A binder for this site had to meet two kinds of chemistry at once. The target, a nucleotidyltransferase-related protein from Geobacter, presented a helix with exposed aromatic rings beside a polar loop rich in amides and charges. Rings can be covered by nonpolar side chains of complementary shape, whereas polar groups give up water at a cost unless they find new partners.

Target sequence: MVCGKCEQGFPPVNLMDCDMEQLKTELAPIFAKYHDEIVAAYLFGSTASGLTSSLSDIDIAVLPRNTDKVSGATLKFHLYADLCRKLNRNDIDLMMMGLSGNLILNDEILRNGKLLYVTDHDARDDFELKVLHRCTDFKFQRRYAMGV

Starting nanobody sequence: QVQLQESGGGLVQPGGSLRLSCAASGFTSGFAIAGWFRQAPGKEREFVAASLSRADFTNYADSVKGRFTISTDNAKNTVYLQMNSLNSGDTAVYYCAADSEIRGKMPSAEFYDYWGQGTQVTVSS

In silico complex, binder last:
């Protein structure tokens, strides 16, 4: 799939913008298949931060609506398979987000990740506030322990 | 208790074929992913092929595409590797790997919890 801006070829187009629009378009049918099971999906890592000029690393994070472990593992398997098949890649990393996981990474994704898909803005905002509160509380506790 | 047992290795002439099998036991719900890795003497263990169980997705290292075929028999919890057009570069110990969940990228050995003991494949003229 070729972005119209990328086809011109002479002045450098922001490759991240073209790649993001193409990626969103290619992945939308996958995420839509699971519309009732996900709240949001993000691209994160070095590709999302613009440190690379291509999609050489694809790190995807999904905020599921149901954080039950069995439901999450089943959703992850089906999403992973569909993403690999759609992109014809075996090197995709898929993270299922949640409050019992890595809060610092969750916070990084929410602040700096690129939104790929969203079904429920209110649920996404609620999760973001909960992560912020827990990360702030964690940082206060660490500062007290270190005497800072 | 999960156990993986490879079989089907041996000595073969260049251009020949072998079929490796990996019988998995102890997976109560079957495996989500299974694959093959290989290690030649003095080299790092490398990815050969993997399959996502029940998802009809397979992937191969570039060096084996078109020559090797991974397949599964989910009823028997068995993974196969059909190896055709073998050459001396395919000489290695072949390891079966599997997991009941997706832990990371398919070609990265660190994301498979269960491994067989390996079966030797030797391609010599």
């Amino acid at each position: 799939m070729v972005c119209g801006k990328c086809e011109q070829g002479f002045p450098p187009v922001n490759l991240m913008d073209c790649d993001m629009e193409q990626l969103k378009t290619e992945l939308a049918p996958i995420f839509a298949k699971y519309h009732d099971e996900i709240v949001a999906a993000y691209l994160f890592g070095s590709t999302a931060s613009g440190l690379t000029s291509s999609l050489s690393d694809i790190d995807i994070a999904v905020l599921p609506r149901n954080t039950d472990k069995v439901s999450g593992a089943t959703l992850k398997f089906h999403l992973y398979a569909d993403l690999c098949r759609k992109l014809n890649r075996n090197d995709i990393d898929l993270m299922m987000m949640g409050l019992s996981g890595n809060l610092i990474l969750n916070d990084e994704i929410l602040r700096n990740g690129k939104l790929l898909y969203v079904t429920d803005h209110d649920a996404r905002d609620d999760f973001e506030l909960k992560v912020l509160h827990r990360c702030t509380d964690f940082k206060f506790q660490r500062r007290y322990a270190m005497g800072v | 208790q999960v156990q993986l047992q490879e079989s089907g290795g041996g000595l073969v002439q260049p251009g020949g074929s072998l079929r490796l099998s990996c019988a998995a036991s102890g997976f109560t719900s079957g495996f989500a992913i299974a694959g093959w890795f290989r290690q030649a003497p003095g080299k790092e263990r490398e990815f050969v092929a993997a399959s996502l169980s029940r998802a009809d997705f397979t992937n191969y290292a570039d060096s084996v595409k078109g020559r090797f075929t991974i397949s599964t028999d989910n009823a028997k919890n068995t993974v196969y590797l059909q190896m055709n057009s073998l050459n001396s570069g395919d000489t290695a110990v072949y390891y079966c790997a599997a997991d009941s969940e997706i832990r990371g990228k398919m070609p990265s050995a660190e994301f498979y919890d269960y491994w067989g003991q390996g079966t030797q494949v030797t391609v010599s003229s």

Residues are numbered sequentially along each chain, without an antibody numbering scheme. All structures were modelled, and every effect on binding described here came from a computed interface score rather than an experiment.

In the starting model, the binder's Ala32, Leu52, Ala55, Phe57 and Ile102 lay against the target helix, while its Asn59 and residues 105 to 107 met the loop around target Asn90. Each design was compared with its parent sequence, the best one found up to that point.

## Design 1: positions 52 and 55

Leu52Tyr/Ala55Asn ranked far worse than the parent sequence. In the parent, these CDR2 residues both touched target Phe77. Leu52 also reached Tyr80 and Ala81, and the backbone of Ala55 hydrogen-bonded to Arg85. The variant could not be placed reliably on the target. Extra bulk and polarity may have spoiled a close nonpolar fit, but the effects of the two edits could not be separated.

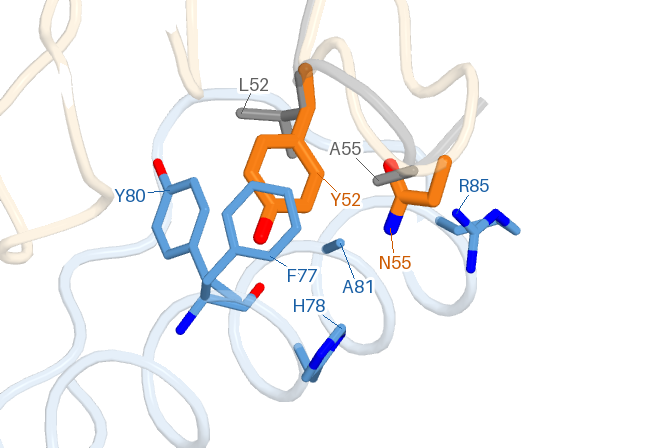
Leu52Tyr/Ala55Asn laid onto the parent's pose near target Phe77, Tyr80, Ala81 and Arg85, with old side chains gray, new ones orange and target residues blue. Throughout, dashed lines are the polar contacts of just the one model drawn; a bond that most other predictions lack is treated as absent in the text.

## Design 2: position 32

The predicted effect of Ala32Phe was strongly negative. The methyl group of Ala32, in CDR1, had rested against target Phe77, and no dependable complex emerged with a ring in its place. Aromatic rings can pair favorably, but there was probably too little room here.

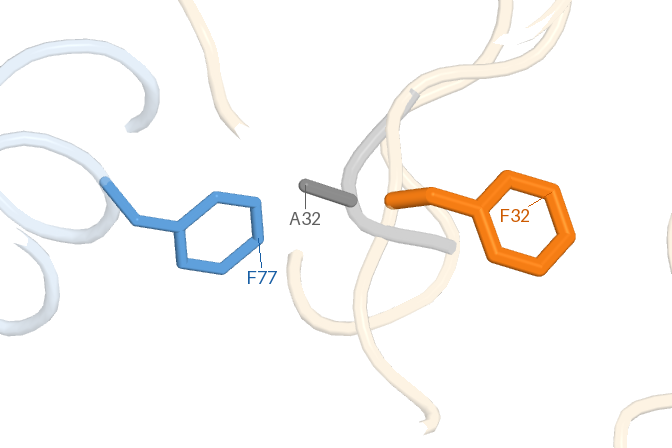
Ala32Phe laid onto the parent's pose beside target Phe77.

## Design 3: positions 52 and 57

Leu52Tyr/Phe57Tyr was far inferior by the score. Binder Phe57 had covered target Cys84 and Arg85, further along the helix from Leu52, and the variant's placement was uncertain. Both failing pairs so far shared Tyr52, which cast suspicion on it and left the added hydroxyl at position 57 unjudged.

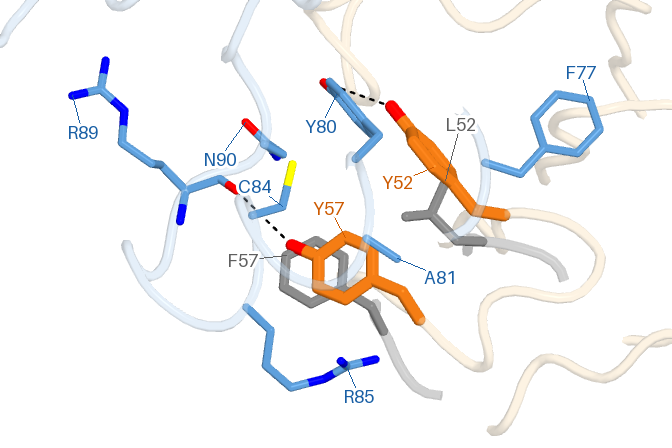
Leu52Tyr/Phe57Tyr with target Phe77, Tyr80, Ala81, Cys84 and Arg85.

## Design 4: position 102

Ile102Thr ranked much worse. In CDR3, Ile102 had lain against target Phe77 and Tyr80 while its backbone hydrogen-bonded to Lys76. The variant gave no trustworthy binding mode. Threonine keeps the branched shape but is shorter and carries a hydroxyl, so it probably covered the rings less well.

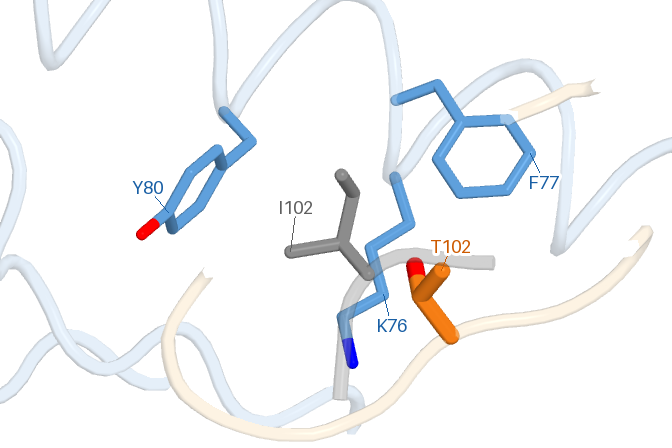
Ile102Thr with target Lys76, Phe77 and Tyr80.

## Design 5: position 52

With Leu52Ser, the predicted effect was sharply negative. Leucine's contacts with target Phe77, Tyr80 and Ala81 gave way to an uncertain arrangement of the two proteins. A small, polar serine would be expected to leave this nonpolar patch poorly filled.

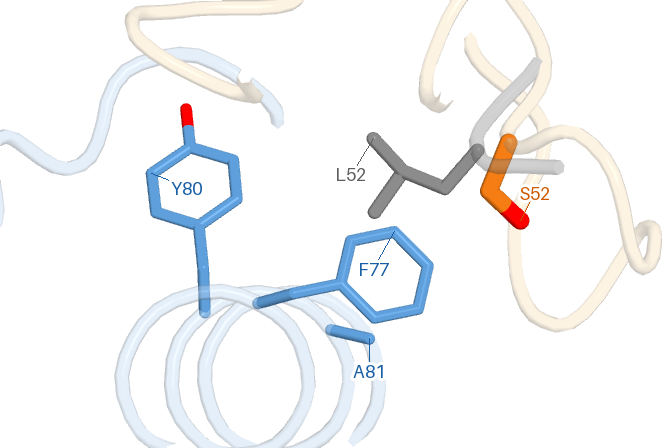
Leu52Ser laid onto the parent's pose near target Phe77, Tyr80 and Ala81.

## Design 6: position 52

Leu52Phe ranked far below the parent sequence. Although the side chain remained hydrophobic, the model no longer settled on a convincing complex. Taken with the serine and tyrosine variants, this suggested that the space among target Phe77, Tyr80 and Ala81 suited leucine's size and branched shape in particular.

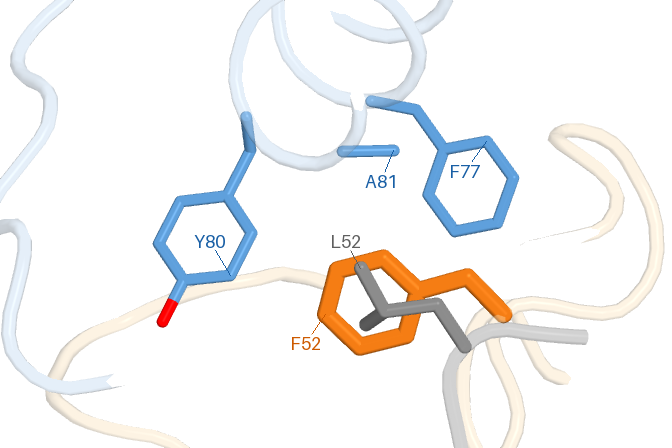
Leu52Phe with target Phe77, Tyr80 and Ala81.

## Design 7: position 106

By the score, Met106Asp was greatly inferior. Met106 of CDR3 had linked the two parts of the site, touching target Tyr80 and Asn90 and forming a main-chain hydrogen bond with the latter's backbone. No reliable geometry was found for the variant. Aspartate probably lacked the reach, and its charge would be costly to bury beside a ring.

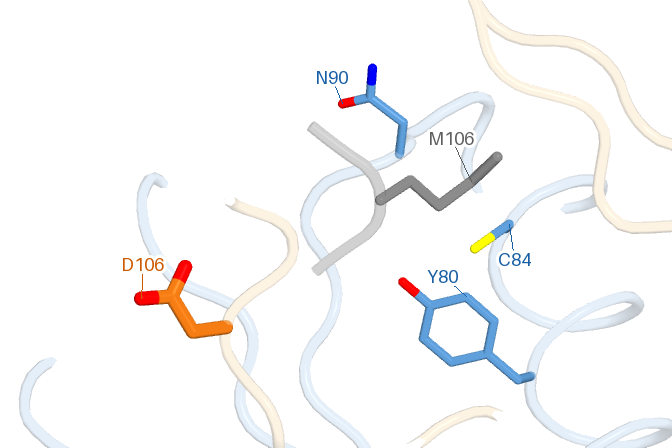
Met106Asp laid onto the parent's pose near target Tyr80, Cys84 and Asn90.

## Design 8: position 106

Met106Trp had a large negative predicted effect. Tryptophan offered ample nonpolar surface, yet its position relative to target Tyr80 and Asn90 could not be established. With a short acid and a bulky ring both faring badly, methionine's slender, flexible chain seemed to be what fitted.

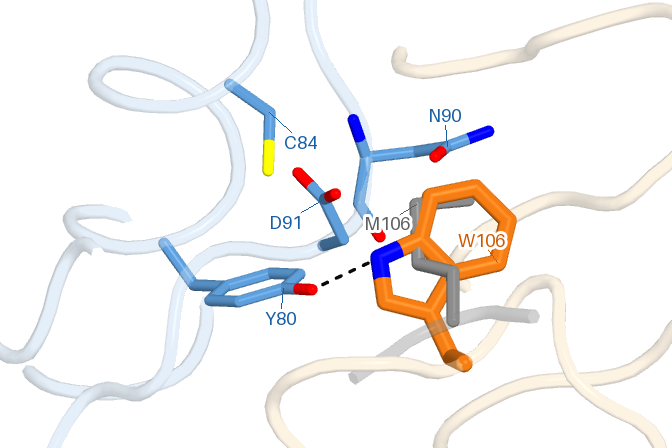
Met106Trp with target Tyr80, Cys84, Asn90 and Asp91.

## Design 9: position 55

Ala55His ranked about level with the parent sequence and was not kept. Histidine touched target Ala81, replacing alanine's contact with Phe77 and its backbone hydrogen bond to Arg85. The exchange was apparently even, so this position could accept a larger, more polar residue.

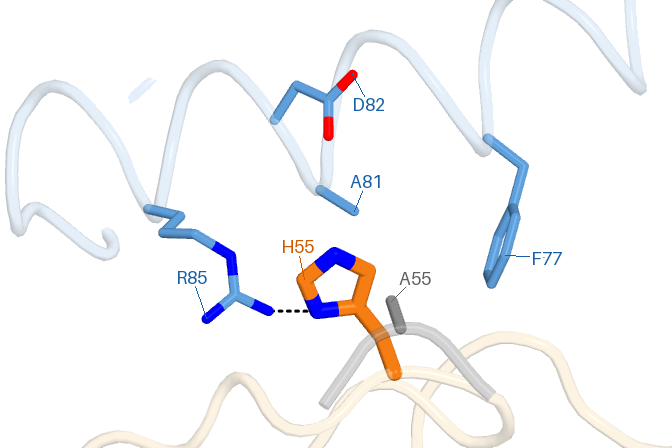
Ala55His with target Phe77, Ala81, Asp82 and Arg85.

## Design 10: position 59

Asn59His proved far inferior by the score. Asn59, in CDR2, had nestled against target Asn90 and hydrogen-bonded to it, whereas the variant had no well-defined placement. Histidine can also donate and accept hydrogen bonds, but its larger ring may have presented them in an unsuitable geometry.

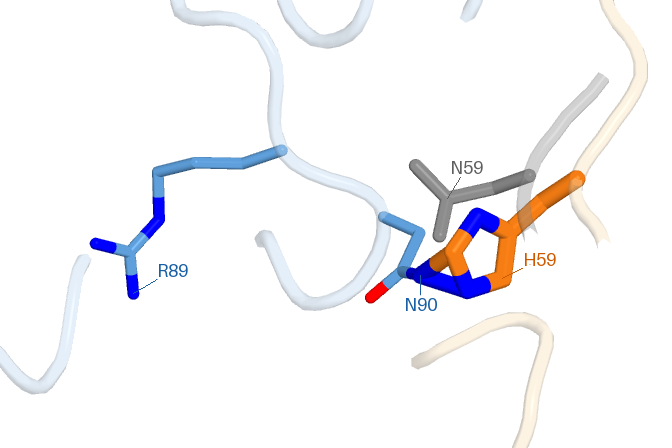
Asn59His with target Arg89 and Asn90.

## Design 11: position 57

Phe57Lys ranked far worse. The binder's ring had lain over target Cys84 and Arg85, and without it the complex could not be modelled with confidence. Lysine probably did harm both by removing a broad, flat surface and by bringing positive charge close to an arginine. After all these designs, the starting sequence remained the parent.

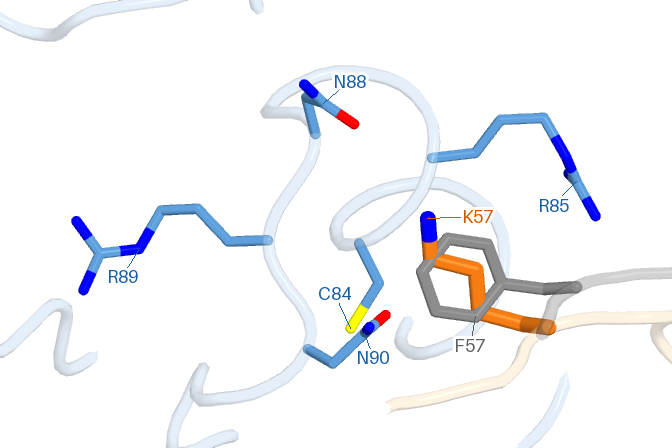
Phe57Lys with target Cys84, Arg85 and the Asn88 to Asn90 loop.

## Design 12: position 111

The predicted effect of Phe111Tyr was positive, and the edit entered the parent sequence. Neither ring at this CDR3 position made lasting contact with the target, and binder Met106 even lost its packing against target Asn90. The contacts did not explain the gain, though an indirect effect on the loop's shape was possible.

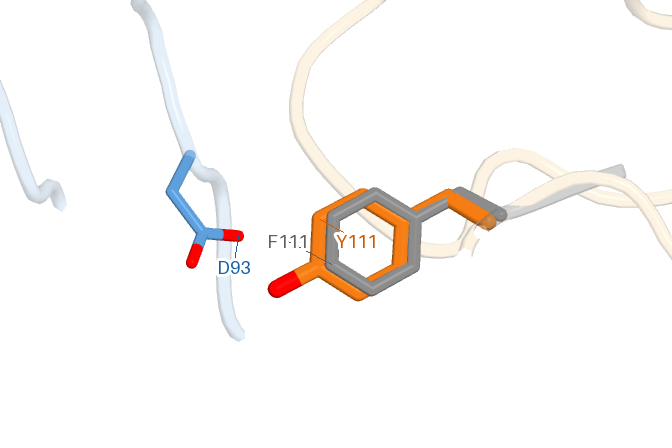
Phe111Tyr with target Asp93.

## Design 13: position 107

Pro107Ile was superior by the score and was carried forward alongside Tyr111. Proline, in CDR3, had simply rested on target Asn90. Isoleucine touched both Asn90 and Asp91 and formed a backbone-to-backbone hydrogen bond with Asn90. Next to it, binder Met106 regained its packing on Asn90 and added a backbone hydrogen bond to Tyr80. Proline lacks a backbone NH, so restoring that donor plausibly let the two loops pair more closely.

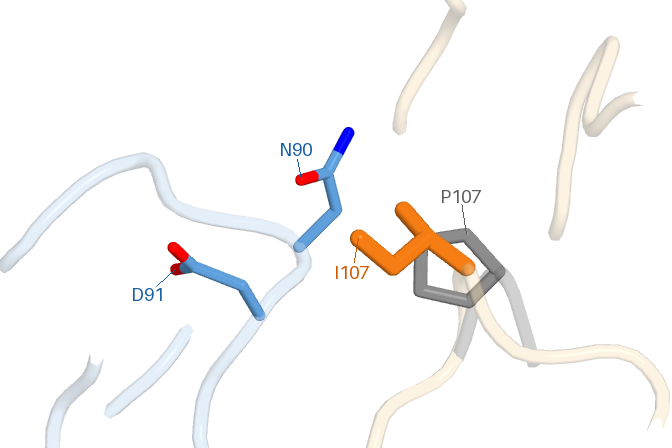
Pro107Ile with target Asn90 and Asp91.

## Design 14: position 105

Lys105Arg left the ranking essentially unchanged and was not adopted. In the current parent, this CDR3 lysine formed a salt bridge with target Asp57 and touched Asp91 and Asp93. Arginine extended the salt bridging to Asp59 and Asp93 and hydrogen-bonded to the backbone of Asp91. The richer network brought no predicted advantage, perhaps because pairing more charges also meant stripping away more water.

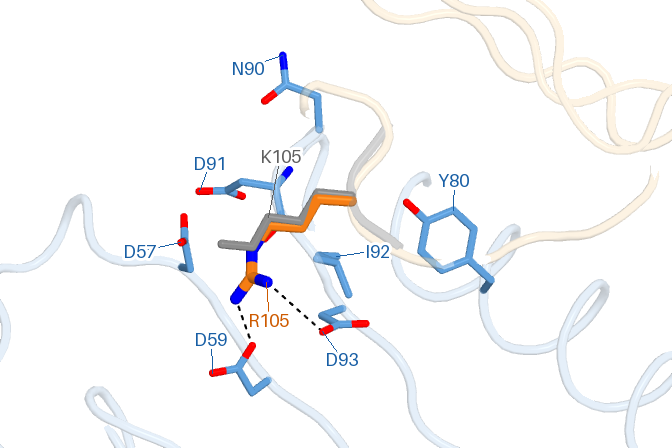
Lys105Arg with target Asp57, Asp59, Asp91 and Asp93.

## Design 15: position 54

Arg54Ile ranked worse, so the parent sequence stood. Both side chains at this CDR2 position touched target Phe77, but with isoleucine the neighboring Ala55 lost contact with that ring. Ala55His had given up the same contact without penalty, making this an incomplete explanation. Arginine's long chain and flat, charged tip may have suited the aromatic surface better.

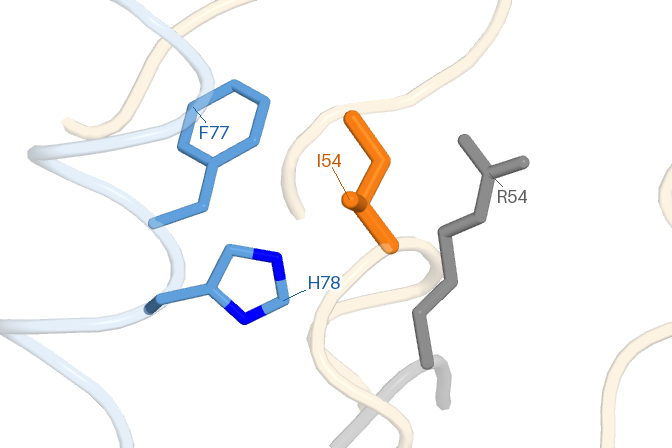
Arg54Ile with target Phe77 and His78.

## Design 16: positions 105 and 107

Lys105Arg/Ile107Asn ranked better and became the parent sequence. Arg105 traded lysine's salt bridge to target Asp57 for one to Asp59, and hydrogen-bonded to the backbones of Ile58 and Asp91. Asn107 preserved isoleucine's contacts and added a side-chain hydrogen bond to Asn90. Elsewhere, the binder's framework residue Phe47 came against Asn90, and its Asn59 gained a hydrogen bond to Asn88.

Because Lys105Arg alone had been neutral in the same parent, the gain appeared to depend on Asn107, whose amide complemented the target's. Whether it also needed the arginine was not tested.

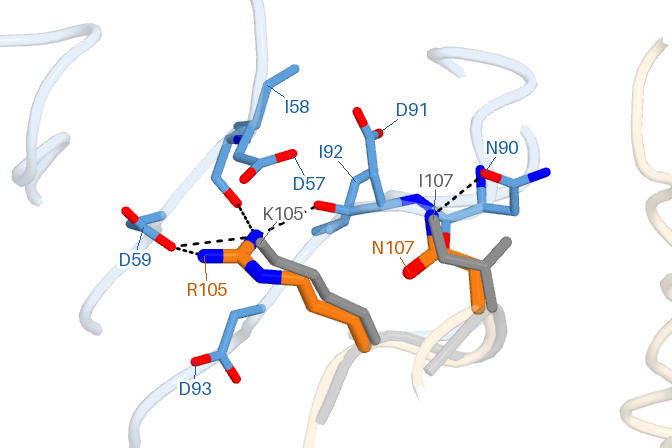
Lys105Arg/Ile107Asn with target Asp57, Ile58, Asp59, Asn90, Asp91 and Asp93.

## The resulting interface

The best design overall carried Lys105Arg/Pro107Asn/Phe111Tyr, all in CDR3. It ranked far better than the start, and its interface was predicted with confidence.

Final sequence: QVQLQESGGGLVQPGGSLRLSCAASGFTSGFAIAGWFRQAPGKEREFVAASLSRADFTNYADSVKGRFTISTDNAKNTVYLQMNSLNSGDTAVYYCAADSEIRGRMNSAEYYDYWGQGTQVTVSS

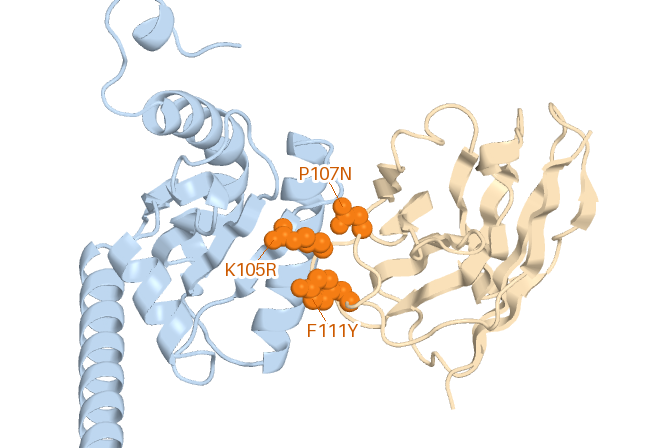
The whole final complex, with the target pale blue, the binder pale orange and the side chains that differ from the start as orange spheres.

Against the target helix, the predictions favored closely fitted, mostly nonpolar side chains. Target Phe77 and Tyr80 were best served by a small residue at binder position 32, leucine at 52, isoleucine at 102 and flexible methionine at 106, with arginine preferred to isoleucine at 54. The surface over target Cys84 and Arg85 suited phenylalanine at 57, while position 55 allowed some latitude.

Around target Asn90, they favored compact amides at binder positions 59 and 107, with a backbone NH available at 107. The target's aspartate cluster accommodated lysine or arginine at 105, and tyrosine was preferred at 111 for reasons that remained unclear. The changes to avoid, by these predictions, were large rings at 32, 52 or 106, short polar residues at 52, 102 or 106, histidine at 59 and a positive charge in place of the ring at 57.